Scientist: The target is a phage-related protein from Pseudomonadota.

Target sequence: MKERPILFSAPMVRALLDGSKTQTRRVVKPQPPSGWDRTCWFSAPVWGWTAQDEPSQTWHKARCPYGQPGDHIWAKETFFAYGRWEMRYSERKGRDERHFVDMTIDCDRAYQYAADNPDIPPATRGSVQPGWYKRPAIFMPRIASRIQLEITCVRVERLIDISEQDAKDEGIFEFSKNGLIDYVKGNVWETANEFSPNCFTGIYALLWESINGPGSWSANPWVWVVEFRRISE

Starting minibinder: MKKLDEEQLMNMFAKLFIFKETDPELYKKKKKELKKILFESFPADDEAFFIIYQEMKDLYDEAKKEGLLIIF

In silico complex, binder last:
């Protein structure tokens, strides 16, 4: 069993916490050549693609970066830590650099999370007094993470083949409730017809393009589909 | 084991956001380079880059508004 970090946005964190999100899709990199549609699981976590008419067993192989069934992933999310900024001399660089001193646990505080919308007044980085600072997700230490997931399934799919049920399991209800539909109407997209309240895959497509950019849905890439369950504290 | 410290990351994004306003072609090139650096330094993907980008944009906008922008 191996444990790896993964970043989630605040709406996705909320969907993980309420149990509506049990899978996530991430682009396979590098993509197999066009027309290589026969797939095979070689050894976890390696997947292969080959041309349907190819007798020679030439394979494009890719490794799932998140792992295999039984492995764990832990969520990194935007968080708040109690601490202060200080200047420290870097011998390697020959200059003073700003350094965040995380005092959360040492001052008997608990980390807080942007997904919870905490009422924390902003602090300036120039202050010498300890305070609450919003911290980028990528710098979240393992001890600050509150969400652990066990991988239950890994597979590859073409992005557009997502089912209505799979779209629900991506946690899109957070976006429906939080006005993703209004966000989409504010953008002049040619996919407005796919913007149906009764079409969860249409909502997921709009979310996908908001993250990955225009044209990223119609490109219909191969994706890793990672299914998971939340591990109780 | 490449470690990208927080000040380096913030400076890279600040430069990127300045180029977004002043030189769109250089912005595109530097964004691609920054994305590659992040993928090499952290277990990150396109969704992670989206999250980080938004976090750094918020910090940049706050710093710009308050006149605390760091000069390269």
């Amino acid at each position: 069993m191996k444990e790896r970090p993964i970043l989630f946005s605040a709406p996705m964190v909320r969907a993980l916490l309420d149990g509506s999100k049990t899978q996530t899709r991430r682009v396979v990199k590098p993509q197999p050549p066009s027309g290589w549609d026969r797939t095979c699981w070689f050894s976890a976590p390696v997947w292969g693609w080959t041309a349907q008419d190819e007798p020679s067993q030439t394979w494009h192989k890719a490794r799932c970066p998140y792992g295999q069934p039984g492995d764990h992933i832990w969520a990194k999310e935007t968080f708040f830590a109690y601490g202060r900024w200080e200047m420290r001399y870097s011998e390697r660089k020959g200059r003073d650099e700003r350094h965040f001193v995380d005092m959360t646990i040492d001052c008997d505080r608990a980390y807080q999370y942007a997904a919870d919308n905490p009422d924390i007044p902003p602090a300036t980085r120039g202050s010498v007094q300890p305070g609450w600072y919003k911290r980028p997700a990528i710098f979240m230490p393992r001890i600050a993470s509150r969400i652990q997931l066990e991988i239950t399934c890994v597979r590859v799919e073409r992005l557009i083949d997502i089912s209505e049920q799979d779209a629900k399991d991506e946690g899109i209800f957070e976006f429906s409730k939080n006005g993703l539909i209004d966000y989409v109407k504010g953008n002049v997209w040619e996919t407005a017809n796919e913007f149906s309240p009764n079409c969860f895959t249409g909502i997921y497509a709009l979310l996908w393009e908001s993250i990955n950019g225009p044209g990223s849905w119609s490109a219909n890439p191969w994706v890793w589909v990672v299914e998971f369950r939340r591990i109780s504290e | 084991m490449k470690k990208l410290d927080e000040e380096q990351l913030m400076n890279m994004f600040a430069k990127l956001f300045i180029f977004k306003e002043t030189d769109p072609e250089l912005y595109k090139k530097k964004k691609k380079e920054l994305k590659k650096i992040l993928f090499e330094s952290f277990p990150a993907d396109d969704e992670a880059f989206f999250i980080i980008y938004q976090e750094m944009k918020d910090l940049y906008d706050e710093a710009k508004k308050e006149g605390l922008l760091i000069i390269f």

Every structure and binding outcome here is a computational prediction, with no assay behind it.

The first round is E7Q, in the binder's first helix. Does it make the association less stable?

Colleague: No, predicted stability is about the same, so the baseline stays. Glutamine gives up a salt bridge and backbone hydrogen bond with target R98, but no longer puts a negative charge beside target E97. Those effects may cancel.

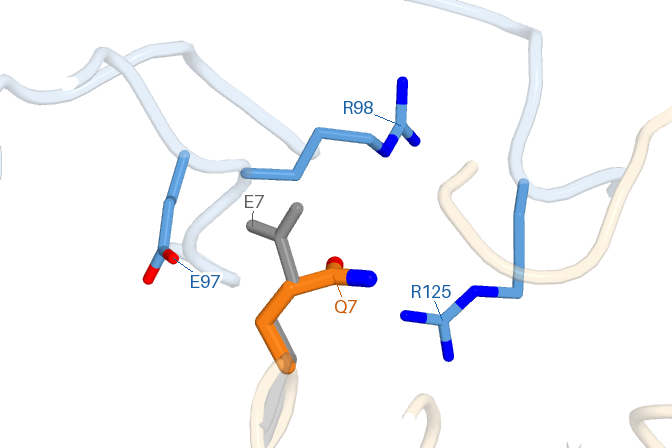
E7Q near target E97, R98 and R125, with the old side chain gray, the new one orange and target residues blue. In every panel, a dashed line is a polar contact in that particular model; the text follows the consensus of the predictions, so the two can differ.

Scientist: Are E6Y and M10Y in helix 1, with D45L in the loop before helix 3, an upgrade?

Colleague: No, they're a large predicted downgrade. Y6 still lies against target W85 and F139 but loses the salt bridge to R135. Y10 leaves target R125, and L45 loses both a salt bridge to target R26 and a hydrogen bond to Y66. Removing acids that face arginines is plausibly costly, though no mutation is isolated.

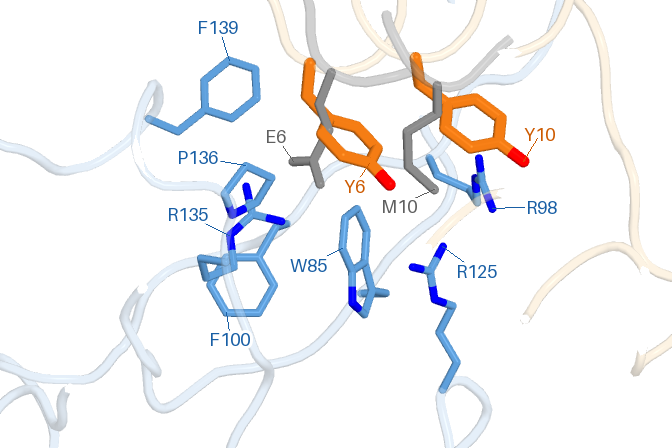
E6Y and M10Y with target W85, R98, R125, R135 and F139.

Scientist: Does I51V, in helix 3, make the binder less effective?

Colleague: No, it's predicted to be about equally effective. The shorter valine loses target F8 but still meets L7 and S9, which seems to be enough.

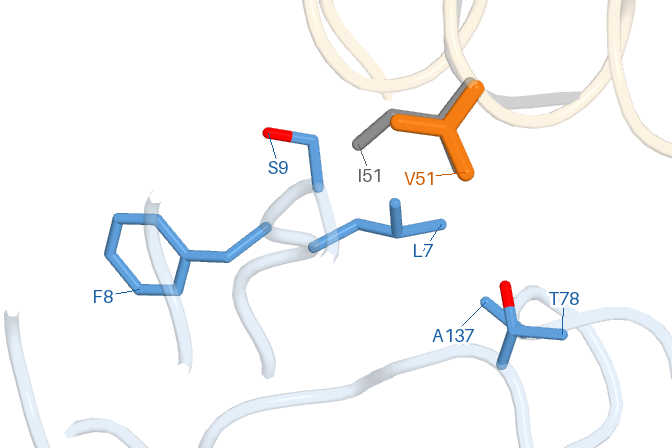
I51V beside target L7, F8 and S9.

Scientist: Does E47Q, early in helix 3, destabilize the association?

Colleague: No, computed stability hardly moves. The salt bridge to target R26 and contact with I211 go, but glutamine hydrogen-bonds to R26 and the R25 backbone. A neutral polar group apparently substitutes for the acid.

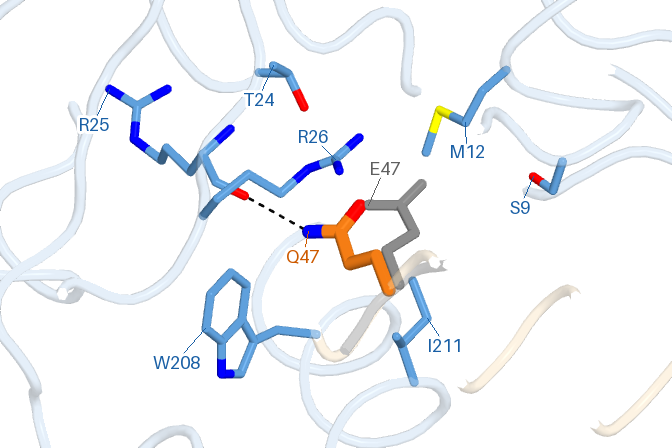
E47Q with target R25, R26 and I211.

Scientist: Is E47R, at the same position, an upgrade?

Colleague: No, it's a large downgrade in predicted binding. Arginine touches target R26 and I211 as glutamate does, but brings positive charge near K21 and R26. Since glutamine is tolerated, repulsion probably matters more than the missing salt bridge.

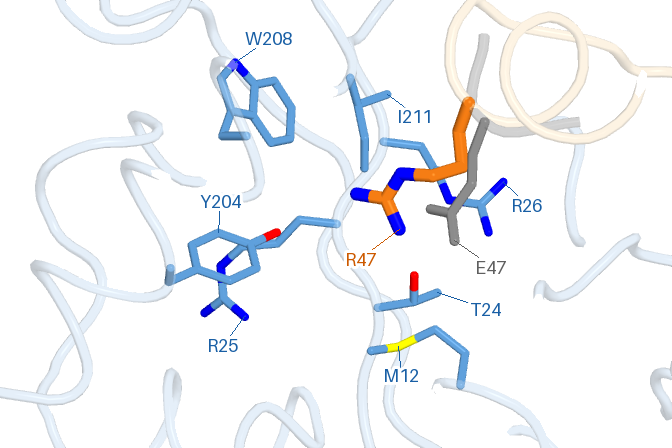
E47R with target R25, R26 and I211.

Scientist: Does M10F, in helix 1, make the binder less effective?

Colleague: No, it's predicted to be more effective, and it becomes the baseline. Methionine rests against target R125, whereas phenylalanine has no consistent partner in this model. Binder E7 gains a salt bridge to R125, while leaving target E97 and the R98 backbone. The benefit may be indirect, and the contacts don't fully explain it.

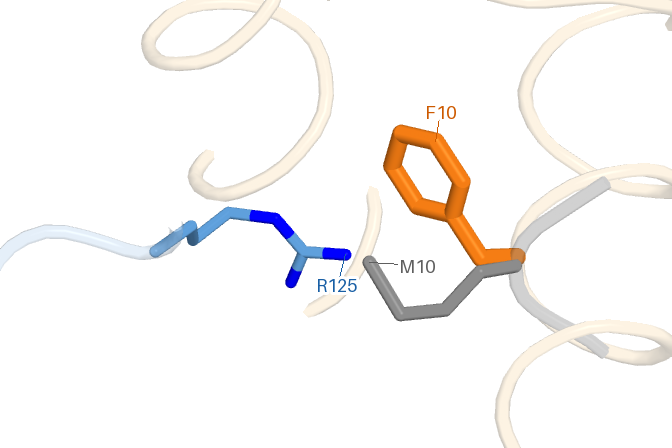
M10F near target R125.

Scientist: Do E7I and Q8L in helix 1, plus E47A, make the association less stable?

Colleague: Yes, much less stable in the prediction. Binder I7 loses salt bridges to target R98 and R125, and L8 only grazes target K93. A47 still touches target R26, but can form neither glutamate's salt bridge nor glutamine's side-chain hydrogen bonds. Nonpolar groups seem poorly matched to these basic residues, though I can't apportion the loss.

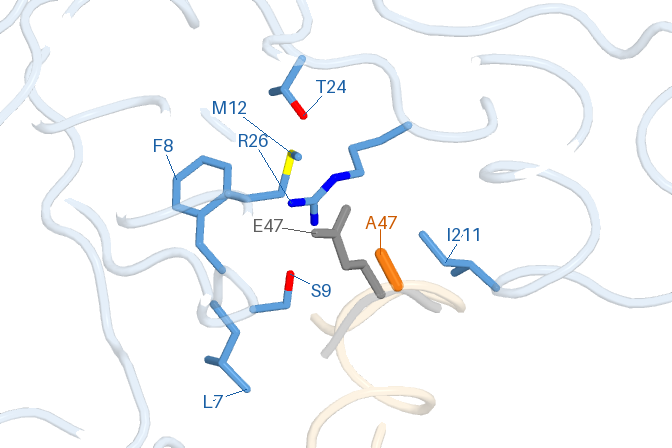
E47A with target R26 and I211.

Scientist: Are D5S before helix 1, A63E in helix 3 and F72D at the C-terminus an upgrade?

Colleague: Yes, they're a predicted upgrade, and all three join M10F in the baseline. S5 replaces a like-charge encounter with target E97 with a hydrogen bond. Positions 63 and 72 previously have no lasting contacts. Now E63 lies against target T124 and engages R125 through a salt bridge and a backbone hydrogen bond, while D72 pairs with target R95. Each improves the charge match, but their separate contributions are unknown.

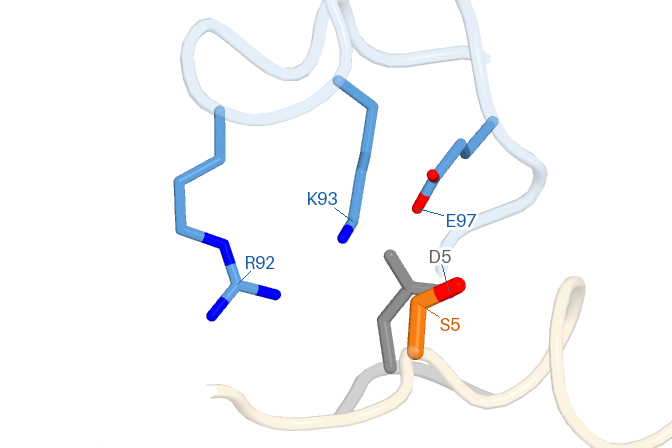
D5S with target R92, K93 and E97.

Scientist: Do Q8E, L34V and A48E, one in each helix, make the binder less effective?

Colleague: No, predicted binding is about equal, so they aren't kept. Binder E8, previously a glutamine at the fringe, gains a salt bridge to target R92 but sits near E97, perhaps an even trade. Position 34 stays off the interface. E48 keeps alanine's contact with target L7 and adds a backbone hydrogen bond.

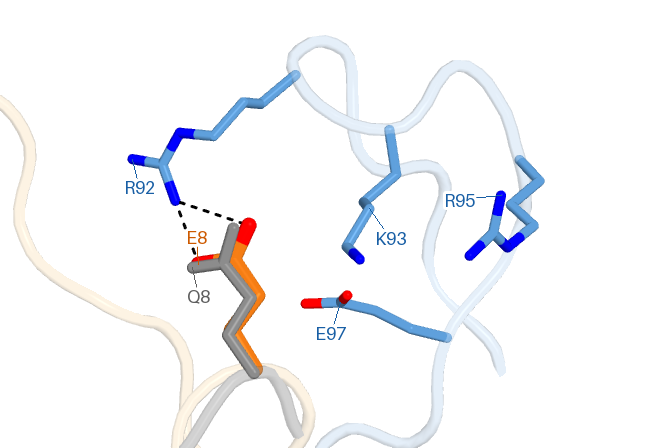
Q8E with target R92, K93 and E97.

Scientist: Do L4M near the N-terminus, with E55K and E63R in helix 3, destabilize the association?

Colleague: Yes, predicted stability falls sharply. Position 4 only brushes target F139 either way. K55 loses hydrogen bonds to target T78 and the A137 backbone, and brings like charge near K134. R63 loses its hold on target T124 and R125. The charge reversals are the likely causes, individually or together.

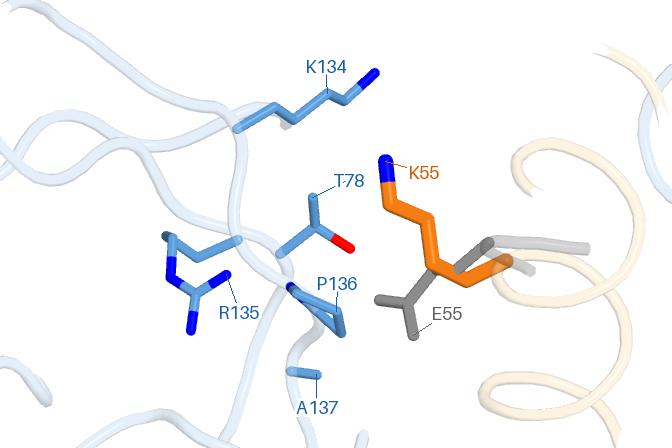
E55K with target T78, K134, P136 and A137.

Scientist: Is F42Y, in the loop before helix 3, an upgrade?

Colleague: No, it's a sideways move in the prediction. Either ring nestles against target I138 and F139, and the hydroxyl finds no partner there.

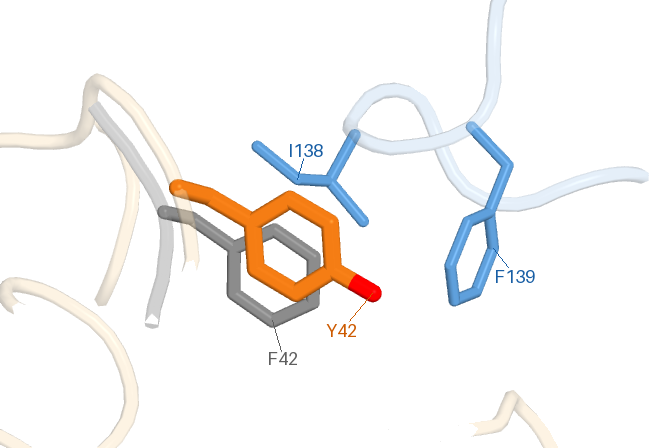
F42Y beside target I138 and F139.

Scientist: Do A48L, E55Q and L59V, all in helix 3, make the binder less effective?

Colleague: Yes, it's predicted to be far less effective. L48 still meets target L7, but binder I52 loses that contact, possibly through crowding. Q55 keeps both hydrogen bonds but loses its charge and its snug fit against target T78. V59 scarcely reaches target R125, which leucine lies against. Any of these could contribute.

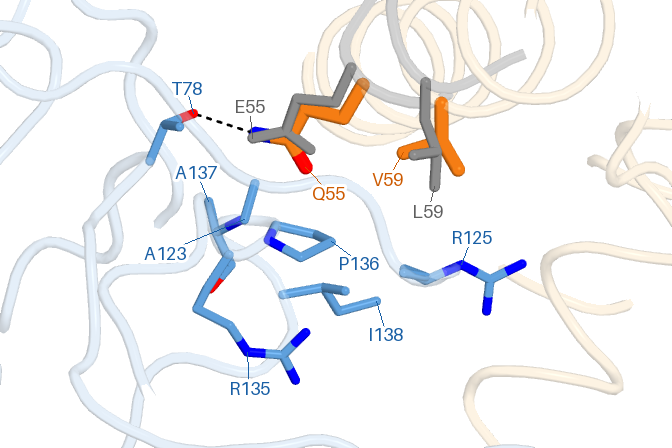
E55Q and L59V with target T78, R125, P136 and A137.

Scientist: Do E55Q and E66K in helix 3, with I70R in the tail, make the association less stable?

Colleague: Yes, modelled stability drops. Q55 again keeps its hydrogen bonds but fits less closely against target T78. K66 swaps close contact with target T124 for a hydrogen bond, and R70 loses isoleucine's glancing touch on target R98. All three make the binder more positive, which may suit this basic surface poorly. E55Q recurs in losing designs, but never alone.

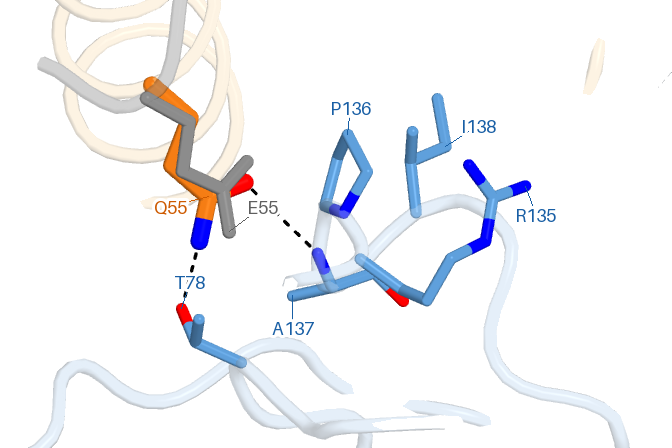
E55Q with target T78, P136 and A137.

Scientist: Are F39M in helix 2, with L59E and E62Q in helix 3, an upgrade?

Colleague: No, they're predicted to be a sideways move. Position 39 skims target K29 as before. E59 keeps leucine's contact with target R125 and adds a salt bridge and backbone hydrogen bond, while Q62 settles closer to target T124. Binder E63 already pairs with R125 in the baseline, so another acid may add little.

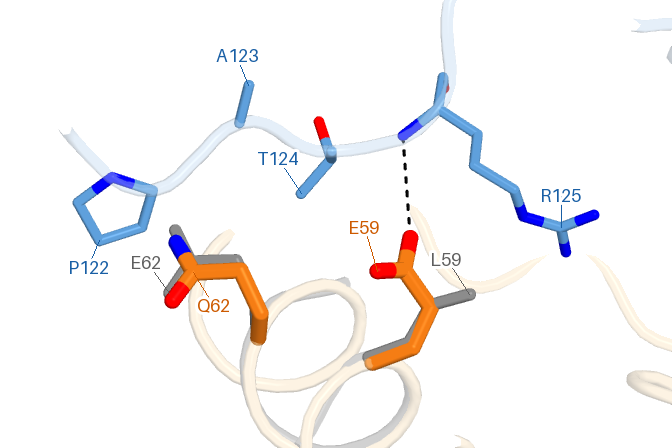
L59E and E62Q with target P122, A123, T124 and R125.

Scientist: Does K2E, at the N-terminus, make the binder less effective?

Colleague: No, it's expected to bind about equally well. Lysine only grazes target R92 and glutamate finds no regular partner, so this position is probably too peripheral to matter.

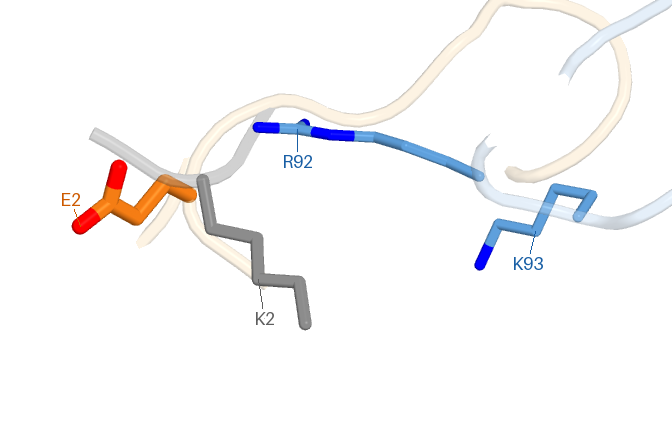
K2E near target R92 and K93.

Scientist: Do E7K in helix 1, F50W in helix 3 and I70L in the tail destabilize the association?

Colleague: Yes, it's predicted to be less stable. Binder K7 stays against target E97 but loses the hydrogen bond to the R98 backbone. W50 keeps target Y183 and I211, trading side-by-side contact with S210 for a backbone hydrogen bond. L70 shifts from near target R98 onto R95. Binder S5, E6 and F42 also lose contacts. Lysine near target arginines is a suspect, but these results can't single it out.

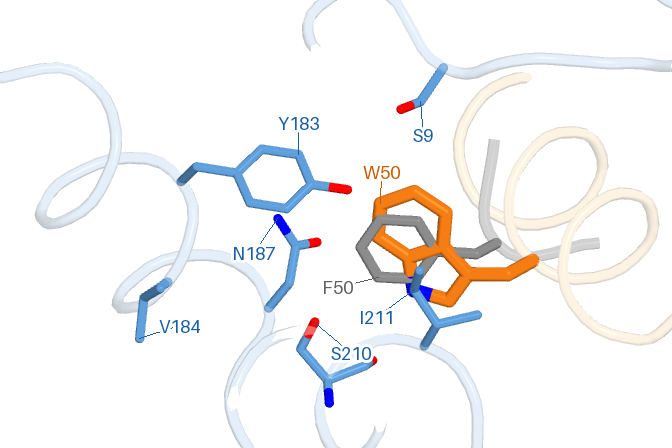
F50W with target Y183, S210 and I211.

Scientist: Which design is best overall?

Colleague: The one carrying D5S, M10F, A63E and F72D. It's predicted to bind better than the starting design, with a confidently modelled interface in which binder F10 does rest against target R125.

Final sequence: MKKLSEEQLFNMFAKLFIFKETDPELYKKKKKELKKILFESFPADDEAFFIIYQEMKDLYDEEKKEGLLIID

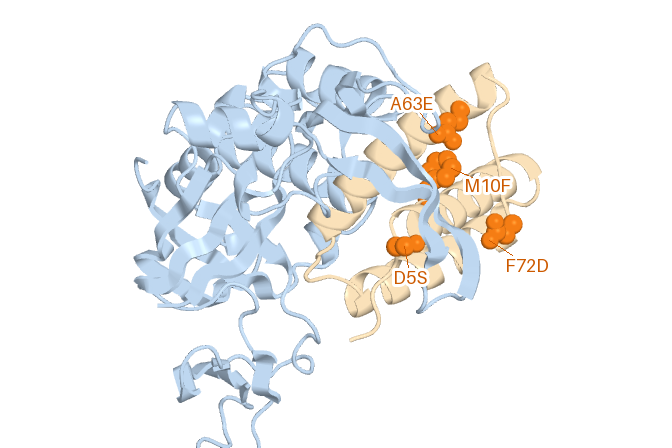
The final complex, with the target pale blue, the binder pale orange and side chains that differ from the start as orange spheres.

Scientist: What does this target want from a binder?

Colleague: The predictions favor a hydrophobic center surrounded by acidic and polar groups. Binder L9, F42, A48, I51, I52 and M56 cover target L7 to S9, P136, I138 and F139, while F50 meets target Y183 and I211. Valine at 51 and tyrosine at 42 are tolerated, and phenylalanine beats methionine at 10.

Around that center, the best design pairs binder E6 with target R135, D45 and E47 with R26, D46 with K29, E63 with R125 and D72 with R95. Binder E55 hydrogen-bonds to target T78 and A137, and neutral S5 suits the target's acidic E97. Glutamine can stand in at 7 or 47, and extra salt bridges don't guarantee a gain.

The clearest thing to avoid is arginine at 47. With less certainty, because those mutations come in groups, the predictions also disfavor positive charge at 7, 55 and 63, glutamine at 55, and replacing the interface acids with hydrophobic side chains.